Interviewer: The target is 2-C-methyl-D-erythritol 4-phosphate cytidylyltransferase from Thermus thermophilus: MEVSVLIPAAGNGLRLGRGPKAFLQVGGRTLLEWTLAAFRDAAEVLVALPPGAEPPKGLGAVFLEGGATRQASVARLLEAASLPLVLVHDVARPFVSRGLVARVLEAAQRSGAAVPVLPVPDTLMAPEGEAYGRVVPREAFRLVQTPQGFFTALLREAHAYARRKGLEASDDAQLVQALGYPVALVEGEATAFKITHPQDLVLAEALARVWSA

The starting design is an 82-residue minibinder: MNNLEKLRKKLEELLEKEELYTEEDLKENEEIMEKFFKEHPQISGWLQLHRHFASKEDKEYQTAVVRDAVKFLKIFLKRKFG

Predicted starting complex, target first:
Amino acid sequence: MEVSVLIPAAGNGLRLGRGPKAFLQVGGRTLLEWTLAAFRDAAEVLVALPPGAEPPKGLGAVFLEGGATRQASVARLLEAASLPLVLVHDVARPFVSRGLVARVLEAAQRSGAAVPVLPVPDTLMAPEGEAYGRVVPREAFRLVQTPQGFFTALLREAHAYARRKGLEASDDAQLVQALGYPVALVEGEATAFKITHPQDLVLAEALARVWSA
Amino acid sequence: MNNLEKLRKKLEELLEKEELYTEEDLKENEEIMEKFFKEHPQISGWLQLHRHFASKEDKEYQTAVVRDAVKFLKIFLKRKFG
Repeated sequence: MEVSVLIPAAGNGLRLGRGPKAFLQVGGRTLLEWTLAAFRDAAEVLVALPPGAEPPKGLGAVFLEGGATRQASVARLLEAASLPLVLVHDVARPFVSRGLVARVLEAAQRSGAAVPVLPVPDTLMAPEGEAYGRVVPREAFRLVQTPQGFFTALLREAHAYARRKGLEASDDAQLVQALGYPVALVEGEATAFKITHPQDLVLAEALARVWSA
Repeated sequence: MNNLEKLRKKLEELLEKEELYTEEDLKENEEIMEKFFKEHPQISGWLQLHRHFASKEDKEYQTAVVRDAVKFLKIFLKRKFG
């Protein structure tokens, strides 16, 4: 695949209490190792690690020092990207299928920007203080995942614009949207969940036993 | 020189140019992209991106978009036609 895969992996994993997420082990492999295996067919893989972290050897990726935020790490990765198409992927989502990657890439090539989403499975309500509040229509919402796909020049401009305006966002789709460029949606996968809390590790360990990308 | 060789030569000339693209370069590239991407709709997002920002007076951004589109076309043509 002629794509630059950008992996912001400088997060400290405070909610998990086990040090940097990139080096957390599941099923005998680090989240970084799982993630790199999912993108083994990519022509270029770039990883942003925590400042001072020693790059692992023999993994076939290019490593650089991350920034203070996820957004800053992605900006540094973009400076090093050499291909006209990028995927941005969270290291905390180790179980990424080839089908998910293909859907995102195909949609990004058709429209310039694409992200995977899932329907909201449970009732959403807006609390009234500490009380149960108004229920909102969950059909109007989606859960957003990675990998997120973009033309490299588009995402570079989105990050440059964000720097000029002091904009901060939790994902790259928001930065591209801030340029007034539409971001297409594709079907996500429940297995591509983000490991965030300790209980996610129980599920991740079980999935690691049977996972085939 | 046949039509494919002429196209490849033009794409290489655009990639070798280190200056910002002129209005003539951008127009010529759009004509090439439009003709090619009508035949290949699965990758037509490059034309959409170009048209979305074509009226913006940002030559650096327009040049970056065209340069990336040309890189992509070279890869695509090599895979499809050798």

Designer: Every structure and binding effect here is a model's prediction, presumably a fair guess, but not a measurement.

Interviewer: What does S44E/H52F do in the binder's third helix?

Designer: It probably makes binding less likely, by the model. Originally S44 grazes target Q109 and R110, and H52 rests on target Y181. The variant cannot be placed reliably, and neither mutation can be singled out. The starting design remains the baseline.

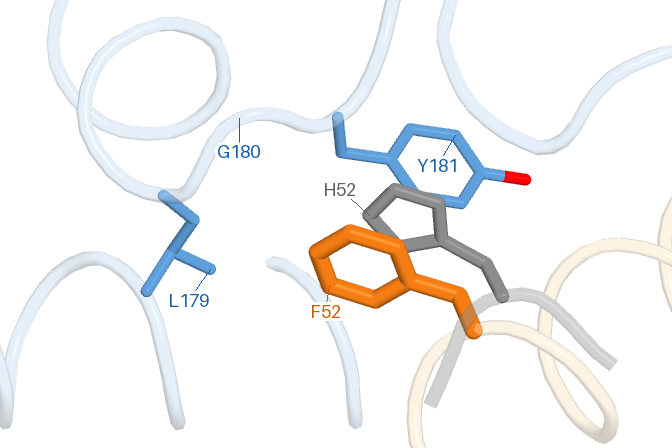
H52F near target L179, G180 and Y181, with the old side chain gray, the new one orange and target residues blue. Throughout, dashed lines are the polar contacts of just the one model drawn; the text goes by what most predictions agree on, which may be fewer bonds.

Interviewer: And G45W, in the same helix?

Designer: Predicted affinity is lower. The glycine's backbone hydrogen-bonds to the backbone of target Q109 and R110. Tryptophan leaves the binding arrangement uncertain, perhaps because its bulk prevents that close approach.

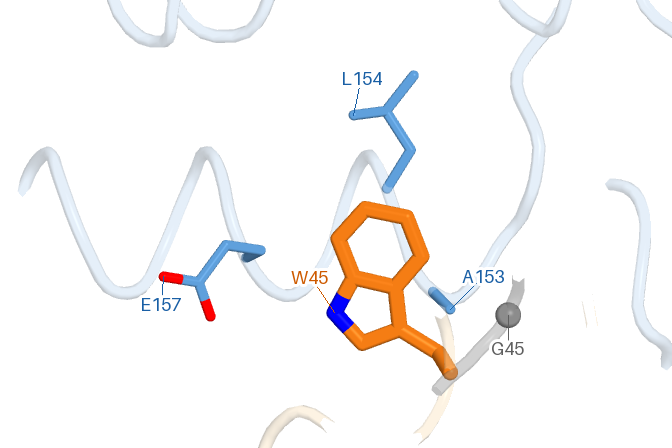
G45W with target A153, L154 and E157, the old binder overlaid on the new pose.

Interviewer: What about H52F alone?

Designer: It comes out ahead in the prediction and becomes the baseline. Phenylalanine keeps the contact with target Y181 and adds L179 and G180, a patch that seems to suit a nonpolar ring. That points to S44E as the likely problem earlier.

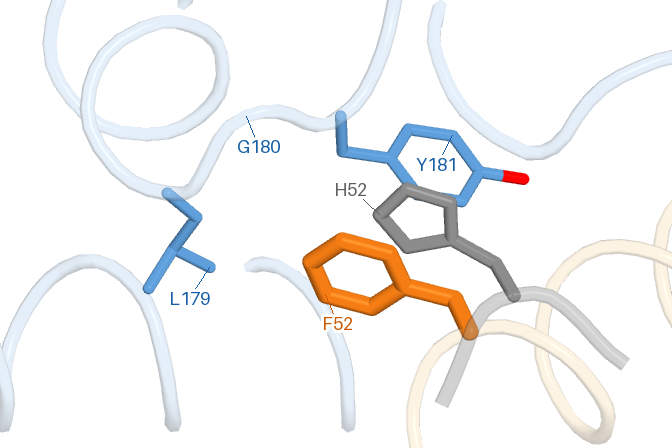
H52F beside target L179, G180 and Y181.

Interviewer: How does F72N fare, in the fourth helix?

Designer: It is predicted to impair binding. F72 lies against target P84 and Q109, and with asparagine the model finds no dependable placement. A small polar group probably cannot replace the ring's packing.

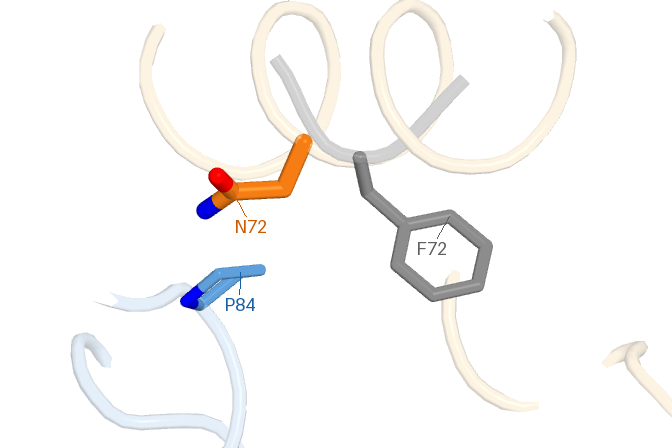
F72N with target P84, the old binder overlaid on the new pose.

Interviewer: What happens with Q48K/Y61I, across the third and fourth helices?

Designer: Predicted affinity is much higher, and both mutations are kept. Binder position 48 still touches target S111, and 61 still touches target E157. The contacts don't explain the gain, and neither mutation can take sole credit.

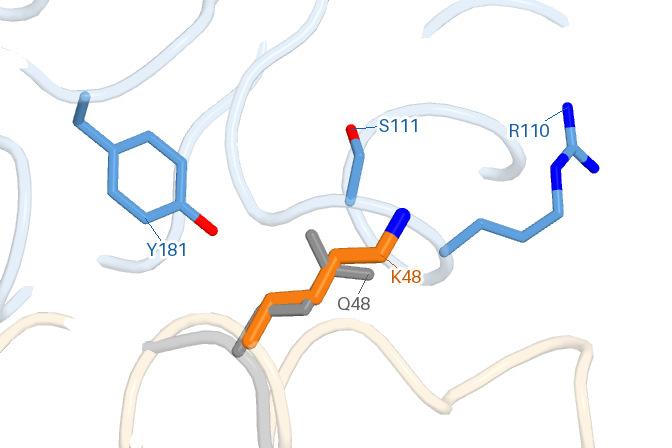
Q48K beside target R110, S111 and Y181.

Interviewer: And I61H from there?

Designer: It falls far behind in the prediction. Histidine adds a hydrogen bond to the existing contact with target E157, but binder F53 leaves target L154, K71 leaves target P84, and D68 loses its hydrogen bond to target A153. Those losses may outweigh the new bond.

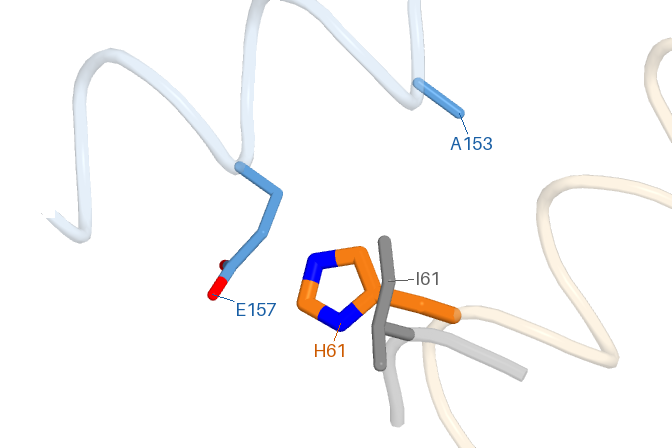
I61H beside target A153 and E157.

Interviewer: What about W46Y/A64V, again in the third and fourth helices?

Designer: The pair is predicted to improve binding greatly and becomes the baseline. Tyrosine keeps tryptophan's contact with target F151 but gives up P84. A64 brushes target A153, whereas valine has no consistent partner on the target. The gains appear elsewhere: binder K48, F53 and K56 meet target Y181, A153 and E157, respectively, suggesting a shift in how the binder sits.

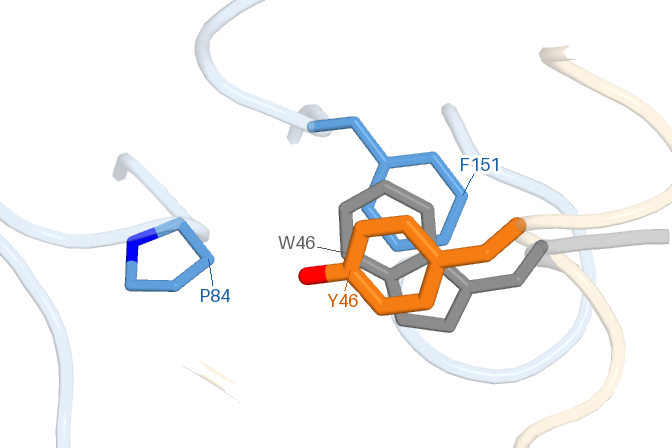
W46Y beside target P84 and F151.

Interviewer: How does G45F compare?

Designer: It is less likely to bind, by the model. Glycine only skims the target in this baseline, while phenylalanine presses against target L85, Q109 and F151. However, binder I43, F53 and K56 lose packing against target Q109, L154 and E157. As with tryptophan, bulk here may displace other contacts.

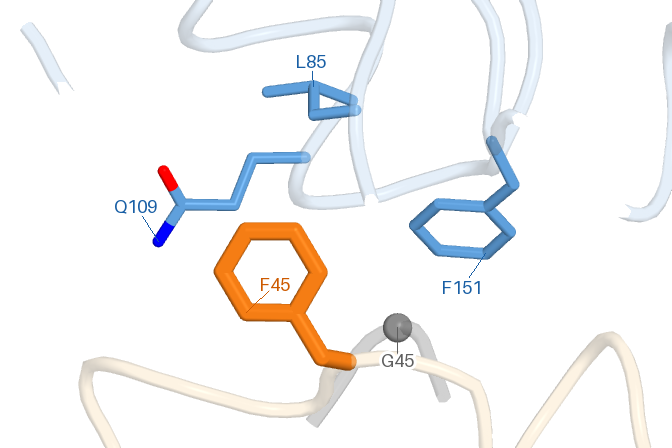
G45F with target L85, Q109 and F151, the old binder overlaid on the new pose.

Interviewer: And Y46W, restoring the tryptophan?

Designer: Predicted affinity is higher, making this the baseline. The larger ring spans target P84 as well as F151, and binder K48 picks up target S111. The earlier pair's gain therefore appears to come from A64V, possibly through packing within the binder.

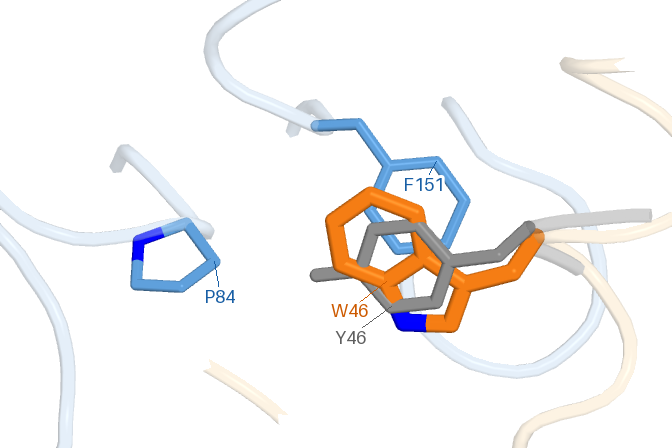
Y46W beside target P84 and F151.

Interviewer: What does L49I/K56H do, in the third helix and the following loop?

Designer: Predicted binding is about the same, so the baseline stands. Isoleucine retains leucine's contacts with target F151 and L154 and adds Y181. Histidine loses lysine's salt bridge to target E157. The effects might cancel, or both might be small.

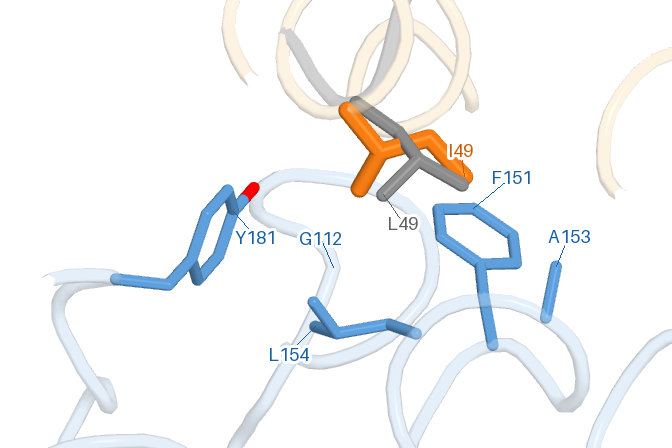
L49I among target G112, F151, A153, L154 and Y181.

Interviewer: And A69S, in the fourth helix?

Designer: It comes out roughly level in the prediction and isn't kept. Either side chain only grazes target A153, so the added hydroxyl probably has little to do, although binder K56 loses packing against target E157.

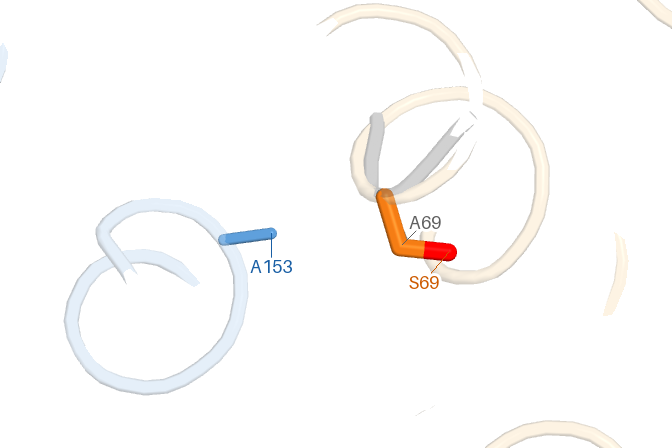
A69S beside target A153.

Interviewer: What about K48N?

Designer: Predicted affinity drops sharply. Lysine now stretches along target S111, Y181 and P182, whereas asparagine only hydrogen-bonds to the backbone of S111. Lysine's long hydrocarbon stem seems to offer packing that a short amide cannot.

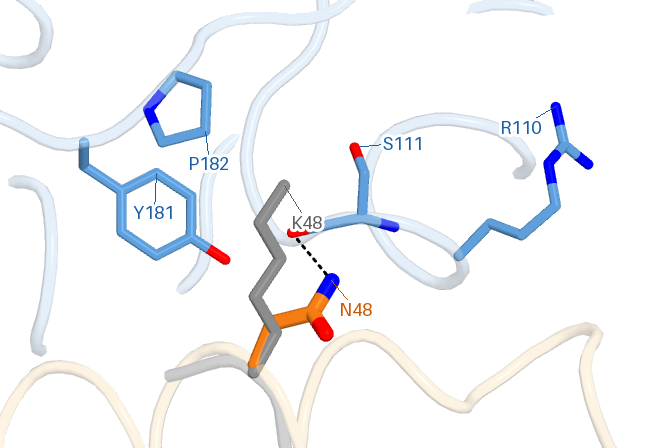
K48N beside target R110, S111, Y181 and P182.

Interviewer: How does F72N fare on this baseline?

Designer: It again comes out behind in the prediction. The ring now covers target L83, P84, T152, A153 and R156, and asparagine retains only P84. That supports a need for a broad nonpolar side chain here.

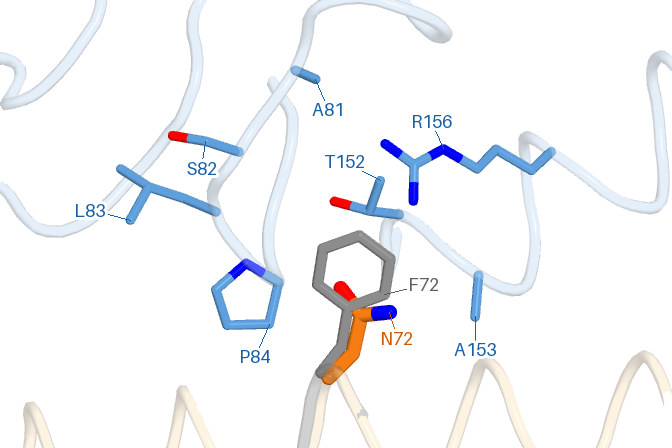
F72N among target residues including L83, P84, T152, A153 and R156.

Interviewer: And V65N, in the same helix?

Designer: It is far less likely to bind, by the model. Valine rests against target E157. Asparagine adds a hydrogen bond there and touches target R156, but binder K48 loses target Y181 and P182, and F53 loses target L154. As with I61H, a polar contact seems to come at the cost of packing elsewhere.

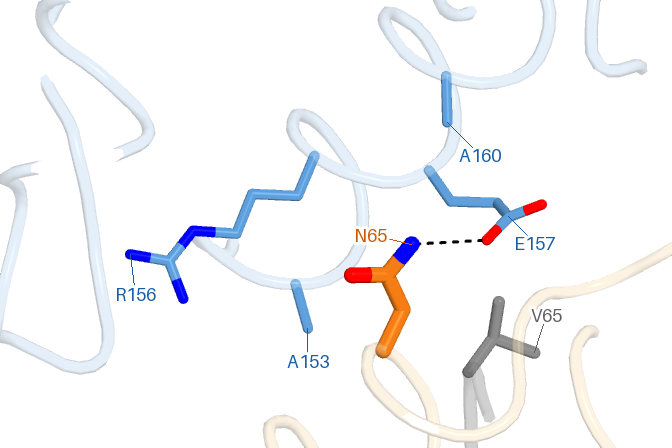
V65N beside target A153, R156, E157 and A160.

Interviewer: What does D68I do, one turn along?

Designer: It is predicted to impair binding. Isoleucine still touches target A153 but cannot make aspartate's salt bridge to target R156. The bridge from binder K56 to target E157 also disappears. Charge pairing appears more useful here than extra hydrophobic surface.

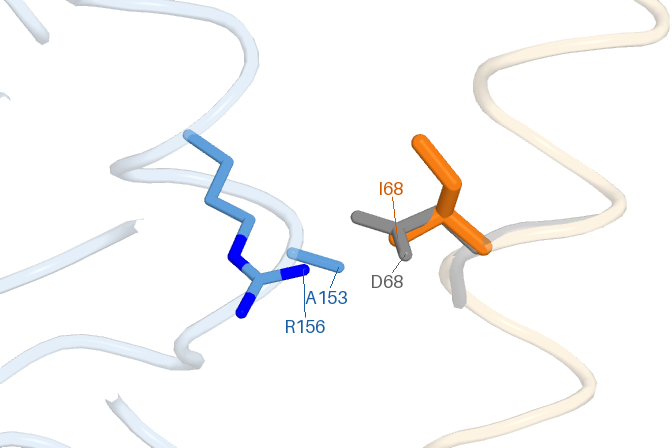
D68I beside target A153 and R156.

Interviewer: What about W46F/K48M?

Designer: Predicted affinity is much lower. Phenylalanine keeps tryptophan's partners, target P84 and F151, while methionine holds target S111 but loses Y181 and P182. That casts suspicion on K48M and hints that length alone isn't enough, but the mutations' effects can't be separated.

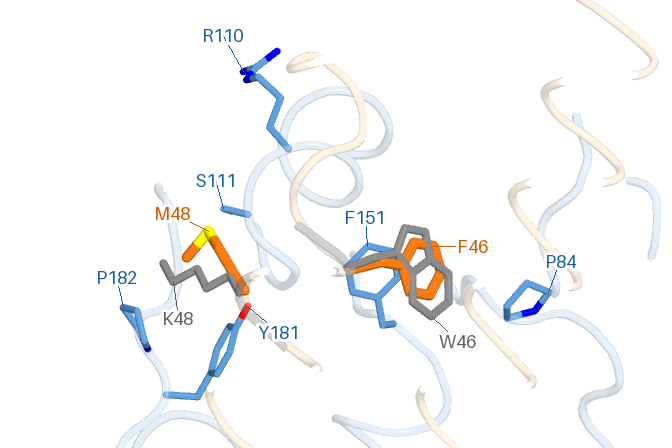
W46F/K48M with target P84, R110, S111, F151, Y181 and P182.

Interviewer: And R79Y, near the end of the fourth helix?

Designer: The prediction puts it far behind. Arginine lies against target E2 and L83 and forms a salt bridge with E2. Tyrosine makes no lasting target contact, and binder K48 loses its packing too. The positive charge plausibly anchors this end of the helix.

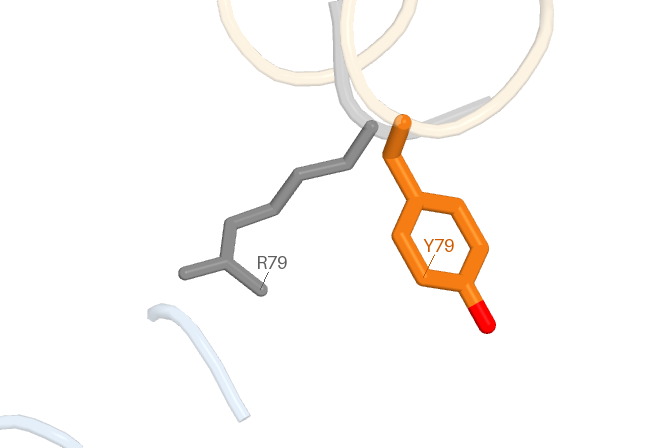
R79Y, the old binder overlaid on the new pose, with no target residue close enough to draw.

Interviewer: How does I75E compare, one turn earlier?

Designer: It is predicted to impair binding severely. Isoleucine sits on target P84, whereas glutamate ends up beside target E2, where the negative charges probably repel. Binder K48 again loses target S111, Y181 and P182.

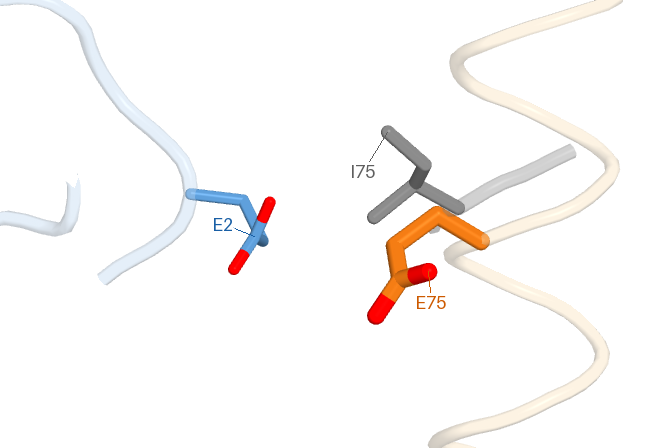
I75E with target E2, the old binder overlaid on the new pose.

Interviewer: Which design is best overall?

Designer: The one carrying Q48K/H52F/Y61I/A64V, with a confidently modelled interface and much higher predicted affinity than the start: MNNLEKLRKKLEELLEKEELYTEEDLKENEEIMEKFFKEHPQISGWLKLHRFFASKEDKEIQTVVVRDAVKFLKIFLKRKFG

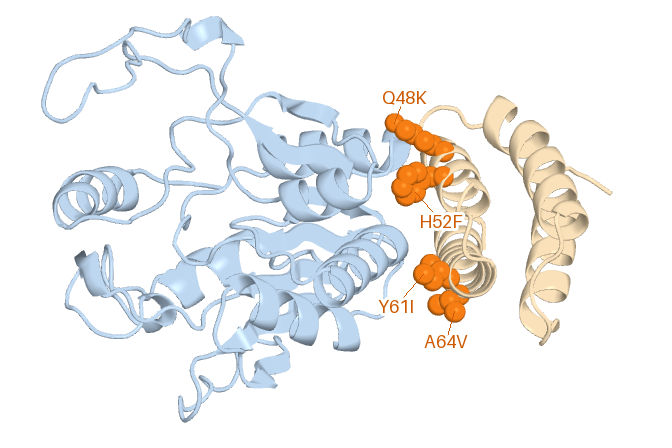
The final complex, with the target pale blue, the binder pale orange and side chains that differ from the start as orange spheres.

Interviewer: What does this target want from a binder?

Designer: The predictions favor a nonpolar center flanked by matched charges. On the binder's third helix, that means tryptophan at 46 over target P84 and F151, an aliphatic residue at 49 against target F151 and L154, and phenylalanine at 52 on target L179 to Y181. Glycine at 45 lets the backbones meet, and lysine at 48 lies along target S111, Y181 and P182.

On the fourth helix, they favor F72 and I75 around target P84, with D68 pairing with target R156 and R79 with target E2. Aliphatic residues suit 61, 64 and 65, even where direct contact is scant. Binder K56 pairs with target E157 but may be replaceable.

They argue against bulk at binder position 45, a short amide at 48 or 72, removing the charge at 68 or 79, and glutamate at 75 or probably 44. Polar replacements at 61 and 65 are also disfavored, despite their new hydrogen bonds to the target.